# Substitutions in a nanobody modelled against the toxin HigB-2

Target, HigB-2 from Desulfovibrio sp.: MRFFKLRNFERFAIKEGIPDETLKDVVAQMEAGQINANLGGLVYKQRLARPGEGKSGGYRVLLFYRQGERVFFAFGFAKASMANISQKDLTILKEQAKVLMQQPEESLGIMLKNGIIIEI

Starting nanobody (VHH): EVQLQASGGGLVQAGGSLRLSCAASRSISSFLLMGWYRQAPGKQRELVASILSFGNAFYPDSVKGRFAISRDNAENTVYLQMNSLKPEDTAVYYCNTLVSGGEEFWGQGTQVTVSS

Co-folded model of the target and the binder:
Amino acid sequence: MRFFKLRNFERFAIKEGIPDETLKDVVAQMEAGQINANLGGLVYKQRLARPGEGKSGGYRVLLFYRQGERVFFAFGFAKASMANISQKDLTILKEQAKVLMQQPEESLGIMLKNGIIIEI
Amino acid sequence: EVQLQASGGGLVQAGGSLRLSCAASRSISSFLLMGWYRQAPGKQRELVASILSFGNAFYPDSVKGRFAISRDNAENTVYLQMNSLKPEDTAVYYCNTLVSGGEEFWGQGTQVTVSS
Repeated sequence: MRFFKLRNFERFAIKEGIPDETLKDVVAQMEAGQINANLGGLVYKQRLARPGEGKSGGYRVLLFYRQGERVFFAFGFAKASMANISQKDLTILKEQAKVLMQQPEESLGIMLKNGIIIEI
Repeated sequence: EVQLQASGGGLVQAGGSLRLSCAASRSISSFLLMGWYRQAPGKQRELVASILSFGNAFYPDSVKGRFAISRDNAENTVYLQMNSLKPEDTAVYYCNTLVSGGEEFWGQGTQVTVSS
């Protein structure tokens, strides 16, 4: 199982003080069948607790996930910041998920060296 | 096969601006990742900006806030807007692309010279 952050998500995670281990715990929960929202096209919205708060007071993360293979953390936001994802935005997210999930290991390696994605 | 042509370099005073262009021989909508690199005499080539096909961009700290990468799919061109230029930005600038499936292509360089 390989874990990636898109660069914009890395900026969010650093700003909010979210450790990589917390992100891996979200994926471990998903691997065990705990899916908060499956938005289709390998796009998921999951709850992420803030340090010292319960899941209801924390963050939401958008991630691209294929069970047993790969995850890309794409977008994070505080619970109060977004109620719903527009159909237009969801279509864009599904295209991003498709593009990233289709990449061979060689392409991922180049993207990692470039710094546009970060591996956990 | 992809051909990339970088242009727009030149001589500029410190504090000035330049806009570099990287024109592609085919639609850039098929490119996964595009980047700008620079190499000064006696230095290693270094990344200064990159952008994914869906718009995420990355900049190293040395240029962050001063440089901006953008795409124009209609013109098959990637741009690097360079503002607040410093003498240490003097280099040959190269563009490249990673096509989906792992193949990289590089353009010819364009010289940028920033005088004090």

The site comprised target residues Leu6, Arg7, Asn8 and Arg11, together with a largely helical stretch from Gln96 to Asn114 and the following loop, Gly115 to Ile117. All three nanobody CDRs and part of the framework contributed contacts. Numbering is sequential along each chain and follows no antibody scheme.

Nothing was measured in a laboratory: the structures and the verdict on each substitution were computed. Each mutant was made from, and compared with, the best design up to that point, called the working design.

## CDR2 and its neighbors in CDR1

L33I/F54L/F58Y was strongly disfavored by the calculation. Nanobody Leu33 had packed against target Met111, Asn114 and Ile116, Phe54 against target Gln96 and Leu100, and Phe58 against target Arg7 and Gly115. The mutant gave no reliable complex, leaving the responsible substitution unidentified.

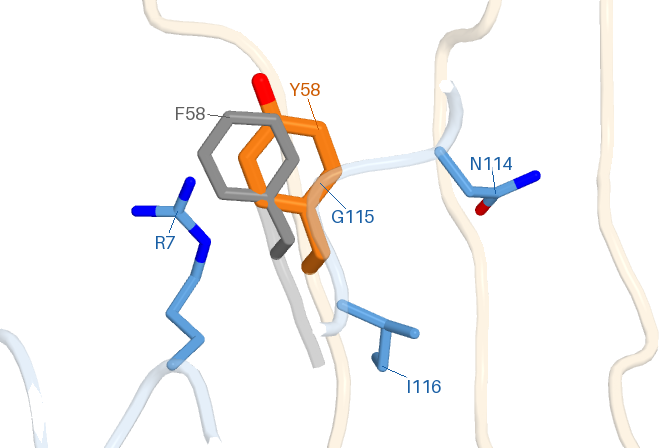
F58Y beside target Arg7, Asn114, Gly115 and Ile116, with the old side chain gray, the new one orange and target residues blue. In every panel, a dashed line is a polar contact in that particular model; the text counts only contacts that most of the models share.

The calculation strongly favored A57T/F58Y, which became the working design. Thr57, like the alanine before it, only grazed the target. Tyr58 kept the contacts with target Arg7 and Gly115 and added Ile116. This suggested that tyrosine suited the partly polar patch, although threonine's share could not be separated.

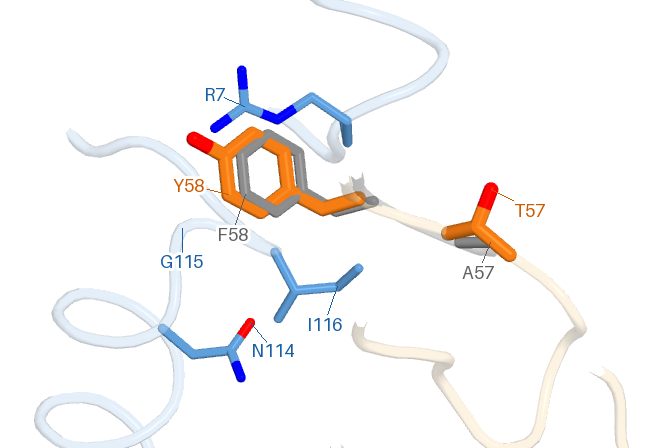
A57T/F58Y near target Arg7, Asn114, Gly115 and Ile116.

S53F was neither favored nor disfavored and was not kept. Ser53 had made no persistent contact, whereas Phe53 lay against target Gln96 and Val99, and nanobody Phe54 also reached target Leu6. The added packing brought no evident benefit.

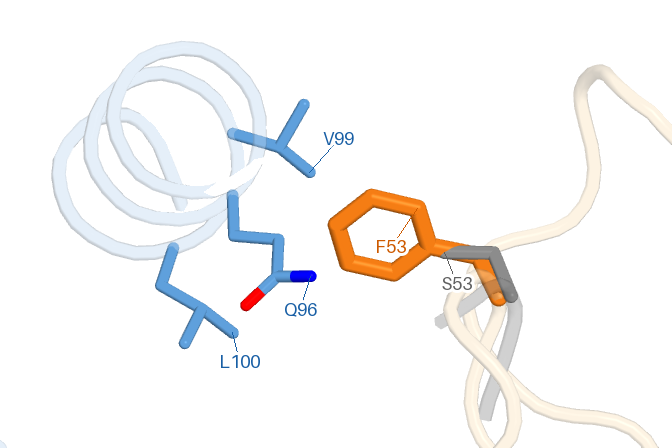
S53F beside target Gln96, Val99 and Leu100.

N56L/Y58R was likewise neutral and was set aside. Leu56 traded the asparagine's hydrogen bond to target Asn8 for packing on Leu6, Asn8 and Ile116. Arg58 retained the tyrosine's contacts and hydrogen-bonded to the target backbone at Asn114 and Gly115, but brought its positive charge close to Arg7. Gains and costs may have cancelled.

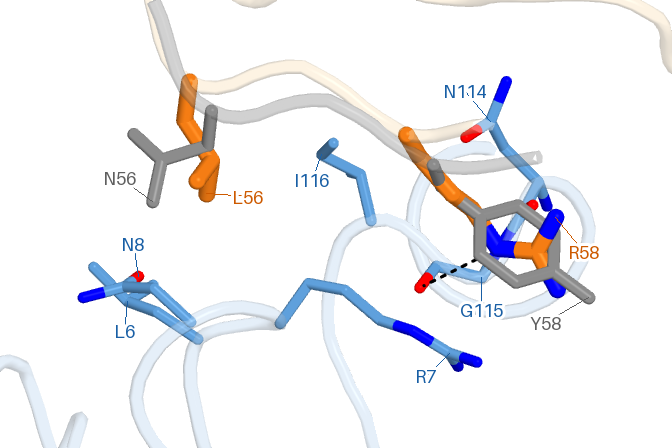
N56L/Y58R among target Leu6, Arg7, Asn8, Asn114, Gly115 and Ile116.

L32V/S53F/N56D was favored and became the working design. Val32 preserved the leucine's contacts with target Gln103 and Met111, and Phe53 covered target Gln96, Val99 and Leu100. In place of the asparagine's bond to Asn8, Asp56 hydrogen-bonded to the target backbone at Arg7 and Asn8 and formed a salt bridge with Arg11. A carboxylate suits backbone NH groups and nearby arginines, and S53F alone had been neutral, so Asp56 was a plausible but unproven source of the gain.

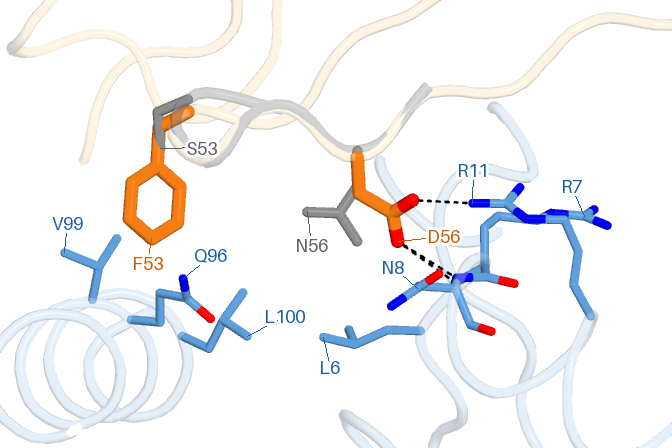
S53F/N56D with target Leu6, Arg7, Asn8, Arg11, Gln96, Val99 and Leu100.

S50D/F53V/F54R was heavily disfavored, and no dependable complex emerged. Nanobody Ser50 had hydrogen-bonded to target Asn114, while the two phenylalanines had covered target Leu6, Gln96, Val99 and Leu100. Introducing two charges into this largely nonpolar region may have been costly.

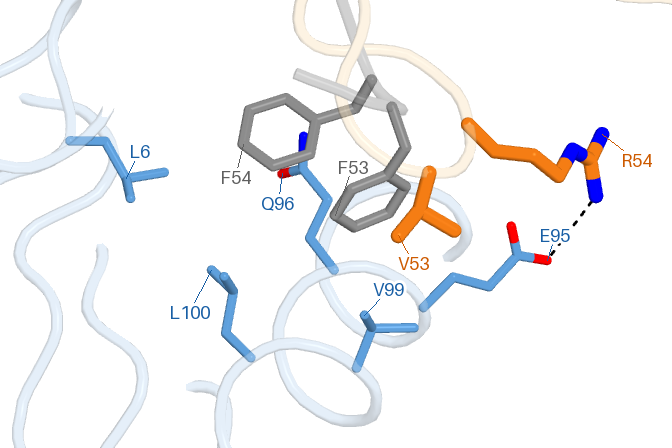
F53V/F54R near target Leu6, Glu95, Gln96, Val99 and Leu100.

The single substitution L52W was also strongly disfavored. Leu52 had rested on target Ile116, and with tryptophan the nanobody could not be placed with confidence. The indole was probably too large for this space.

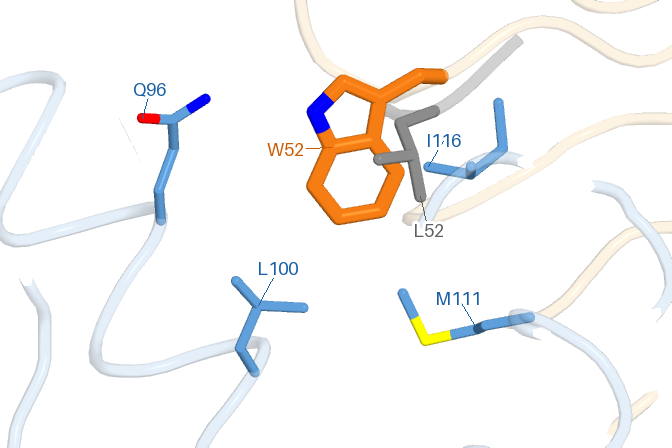
L52W among target Gln96, Leu100, Met111 and Ile116.

D56Y was disfavored by a wide margin. Tyr56 packed on target Leu6, Asn8 and Phe75 but gave up the aspartate's backbone hydrogen bonds and salt bridge, and nanobody Tyr58 lost contact with target Ile116. Aromatic packing apparently could not replace a compact polar anchor.

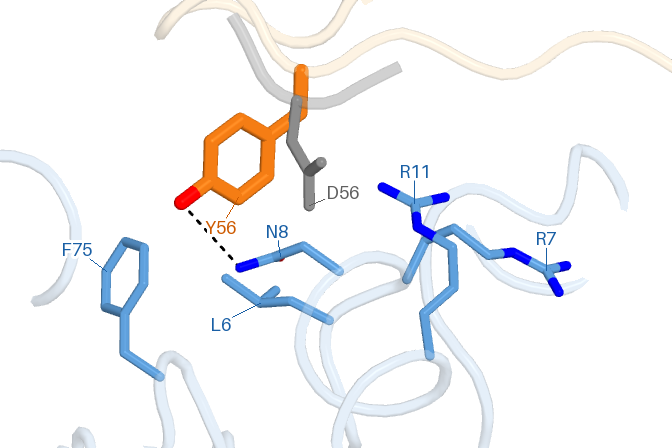
D56Y beside target Leu6, Arg7, Asn8, Arg11 and Phe75.

## CDR1 and CDR3 along the target helix

The calculation strongly disfavored L33R/E104M and yielded no credible pose. Nanobody Glu104 had packed on target Ile110, and Leu33 on Met111, Asn114 and Ile116. Burying arginine against that mostly hydrophobic cluster seemed the likelier difficulty, though neither substitution was tested alone.

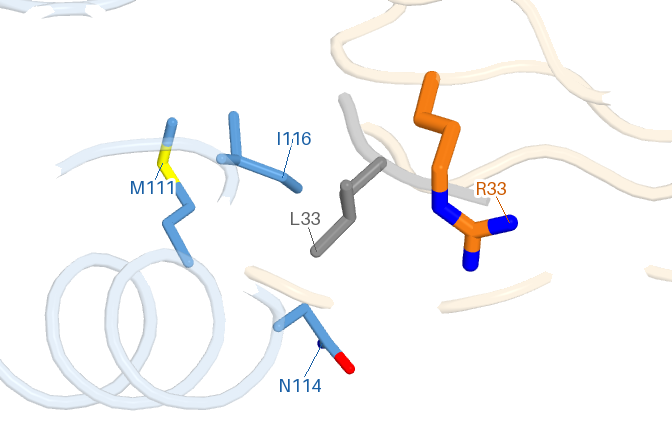
L33R facing target Met111, Asn114 and Ile116.

G102Y was disfavored. Tyr102 kept the glycine's backbone hydrogen bond to target Ser107 and added packing on Pro104, while nanobody Gly101 also bonded to Ser107. These contacts did not explain the result; the loop may have needed glycine's conformational freedom.

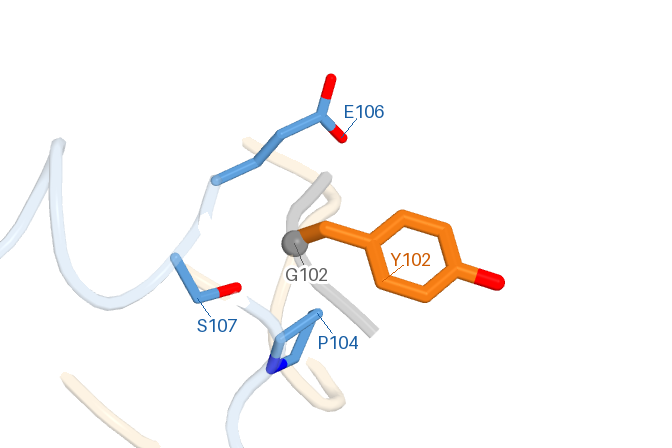
G102Y near target Pro104, Glu106 and Ser107.

## The patch around target Asn114 and Ile116

Y58M was disfavored by the calculation. In the working design, Tyr58 lay across target Arg7, Asn114, Gly115 and Ile116, whereas methionine touched only Ile116. Nanobody Tyr37, in the framework, also lost its hydrogen bond to target Asn114. The slimmer side chain appeared to cover too little of the patch.

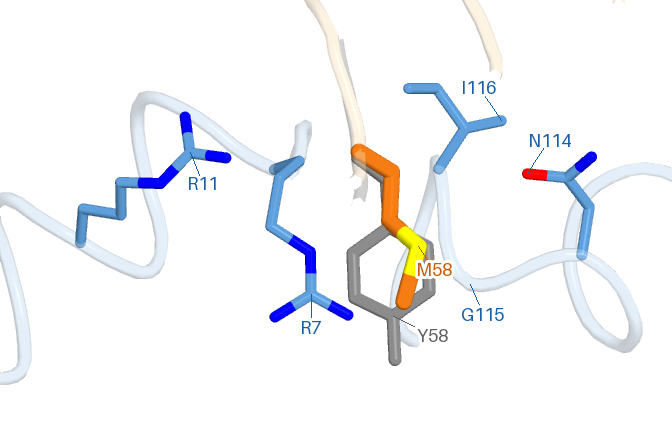
Y58M with target Arg7, Arg11, Asn114, Gly115 and Ile116.

The larger aromatic of Y58W was disfavored as well. Trp58 kept target Arg7 and Gly115 but not Asn114 or Ile116, and the bond from nanobody Tyr37 was again lost. Fit therefore seemed to matter more than size.

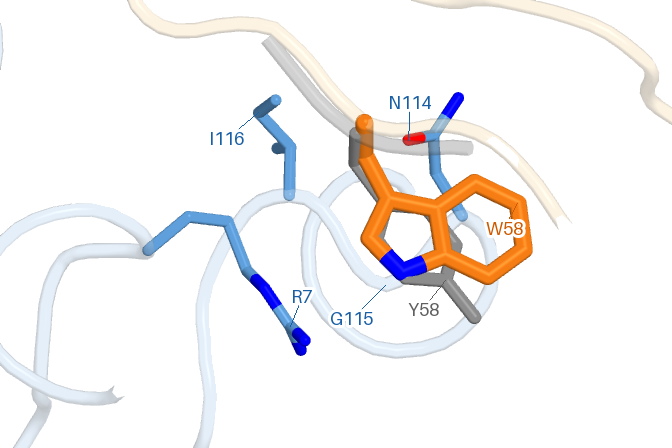
Y58W with target Arg7, Asn114, Gly115 and Ile116.

L33F/F53Y/F54Y was strongly disfavored, and the nanobody shifted on the target. Phe33 held target Met111 and Ile116 but lost Asn114, Tyr53 retained only Val99, and Tyr54 moved to Glu95. Nanobody Tyr37, Leu47 and Ser50 all lost their original interactions with target Asn114, although Tyr37 now bonded to its backbone. The added bulk may have pushed the framework out of register.

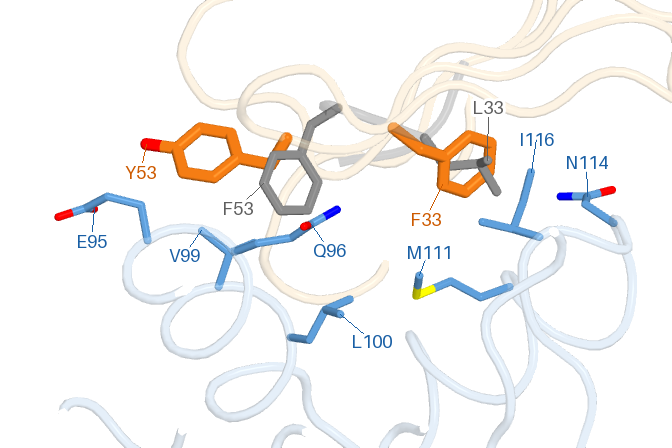
L33F/F53Y near target Glu95, Gln96, Val99, Leu100, Met111, Asn114 and Ile116.

The calculation also weighed heavily against F53I/Y58F/G101I. Ile53 kept only target Val99 of the phenylalanine's partners, Phe58 no longer touched target Asn114, and Ile101, like glycine, scarcely met the target. Nanobody Asp56 exchanged its salt bridge for a hydrogen bond to target Asn8. Thinner packing or a stiffer CDR3 could have contributed.

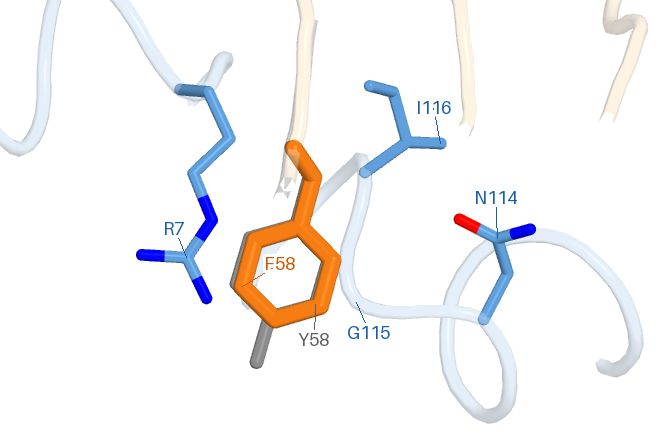
Y58F beside target Arg7, Asn114, Gly115 and Ile116.

L52R was strongly disfavored and produced no trustworthy complex. A long, charged side chain was presumably a poor partner for target Ile116, where leucine had packed. Together with L52W, this pointed to a snug hydrophobic space.

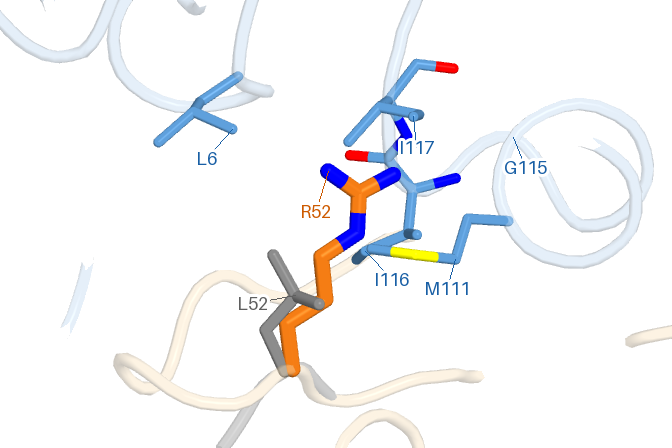
L52R, laid onto the working design's pose, near target Leu6, Met111, Gly115, Ile116 and Ile117.

## Contacts flanking target Gln96 and Met111

S50W/F54I/L98I was sharply disfavored, with no reliable placement of the nanobody. Ser50 had bonded to target Asn114, Phe54 had covered target Leu6, Gln96 and Leu100, and Leu98 had packed on target Ser107, Ile110 and Met111. Crowding by tryptophan in a serine-sized space was a reasonable suspicion, but was not isolated.

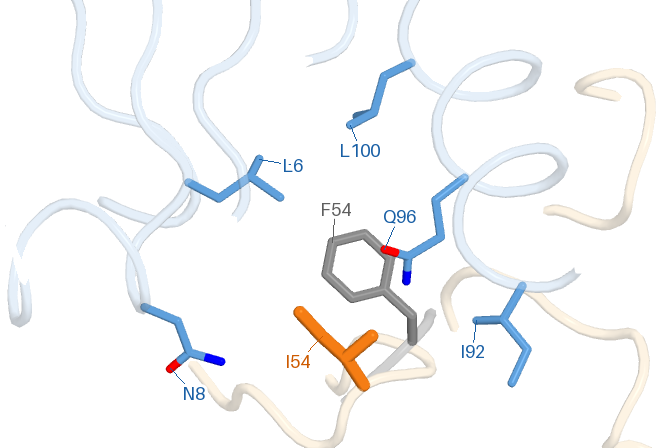
F54I among target Leu6, Asn8, Ile92, Gln96 and Leu100.

F54T was favored by the calculation and became the working design. Thr54 touched only target Gln96, giving up Leu6 and Leu100. Nanobody Asp56 now packed on target Leu6 and gained a hydrogen bond to Asn8, while losing its salt bridge with Arg11. The smaller residue may have let the loop settle more comfortably. Neither the ring nor the salt bridge appeared essential.

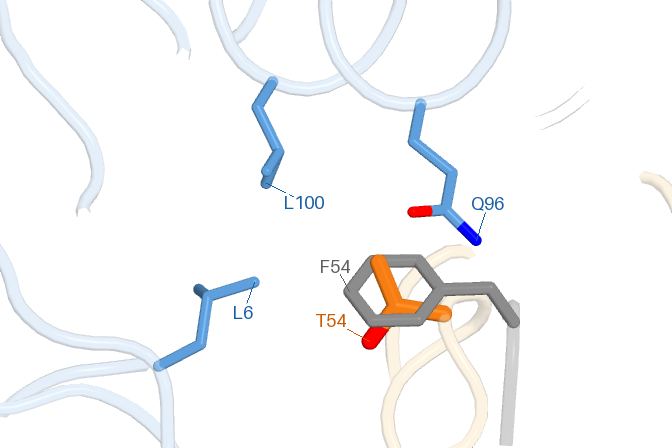
F54T beside target Leu6, Gln96 and Leu100.

L33Q/L52M/G101V was strongly disfavored and gave no convincing pose. It replaced both nanobody leucines that met target Ile116, one with a polar residue, along with a glycine that only brushed target Gln103, Pro104 and Ser107. Weakened hydrophobic packing was a likely factor, though the three effects were inseparable.

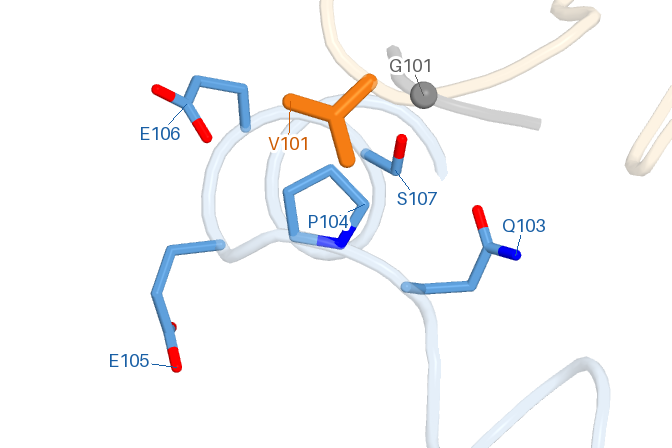
G101V, laid onto the working design's pose, near target Gln103, Pro104, Glu105, Glu106 and Ser107.

## The interface as a whole

The best design carried L32V/S53F/F54T/N56D/A57T/F58Y. It was strongly favored over the starting nanobody, and its interface was predicted with confidence.

Final nanobody: EVQLQASGGGLVQAGGSLRLSCAASRSISSFVLMGWYRQAPGKQRELVASILFTGDTYYPDSVKGRFAISRDNAENTVYLQMNSLKPEDTAVYYCNTLVSGGEEFWGQGTQVTVSS

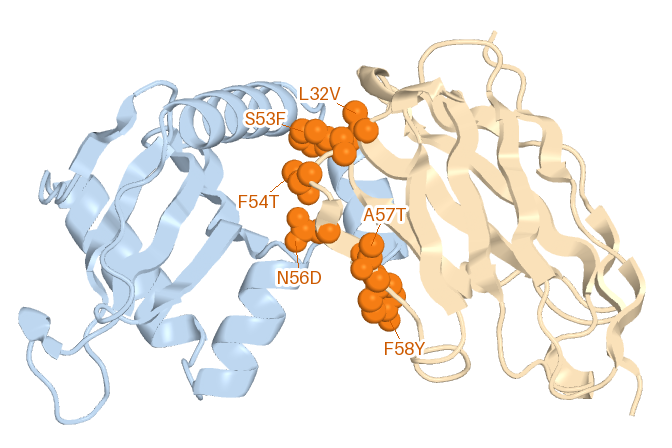
The final complex, with the target pale blue, the nanobody pale orange and side chains differing from the start shown as orange spheres.

For this target, the predictions favored a close-fitting aliphatic core, with nanobody Leu33, Leu52 and Leu98 against target Ile110, Met111 and Ile116. Beside it, target Asn114 was held by hydrogen bonds from nanobody Tyr37 and the small Ser50, and by packing from Leu47. Tyrosine was preferred to methionine or tryptophan at nanobody position 58, spanning target Arg7, Gly115 and Ile116.

Around this core, the favored arrangement placed a compact hydrogen-bond acceptor, Asp56, at the backbone of target Arg7 and Asn8, with the Thr57 backbone bonded to target Arg11. Nanobody Phe53 covered target Gln96, Val99 and Leu100, next to a small threonine at 54. In CDR3, Gly102 met target Ser107 through its backbone.

The predictions argued against bulk or positive charge at nanobody position 52 and against tyrosine at 56 or 102. Every mutant that altered Leu33 or Ser50 was also disfavored, although always in combination with other substitutions. Extra contacts alone did not reliably improve a design, and whether any of these nanobodies binds remains untested.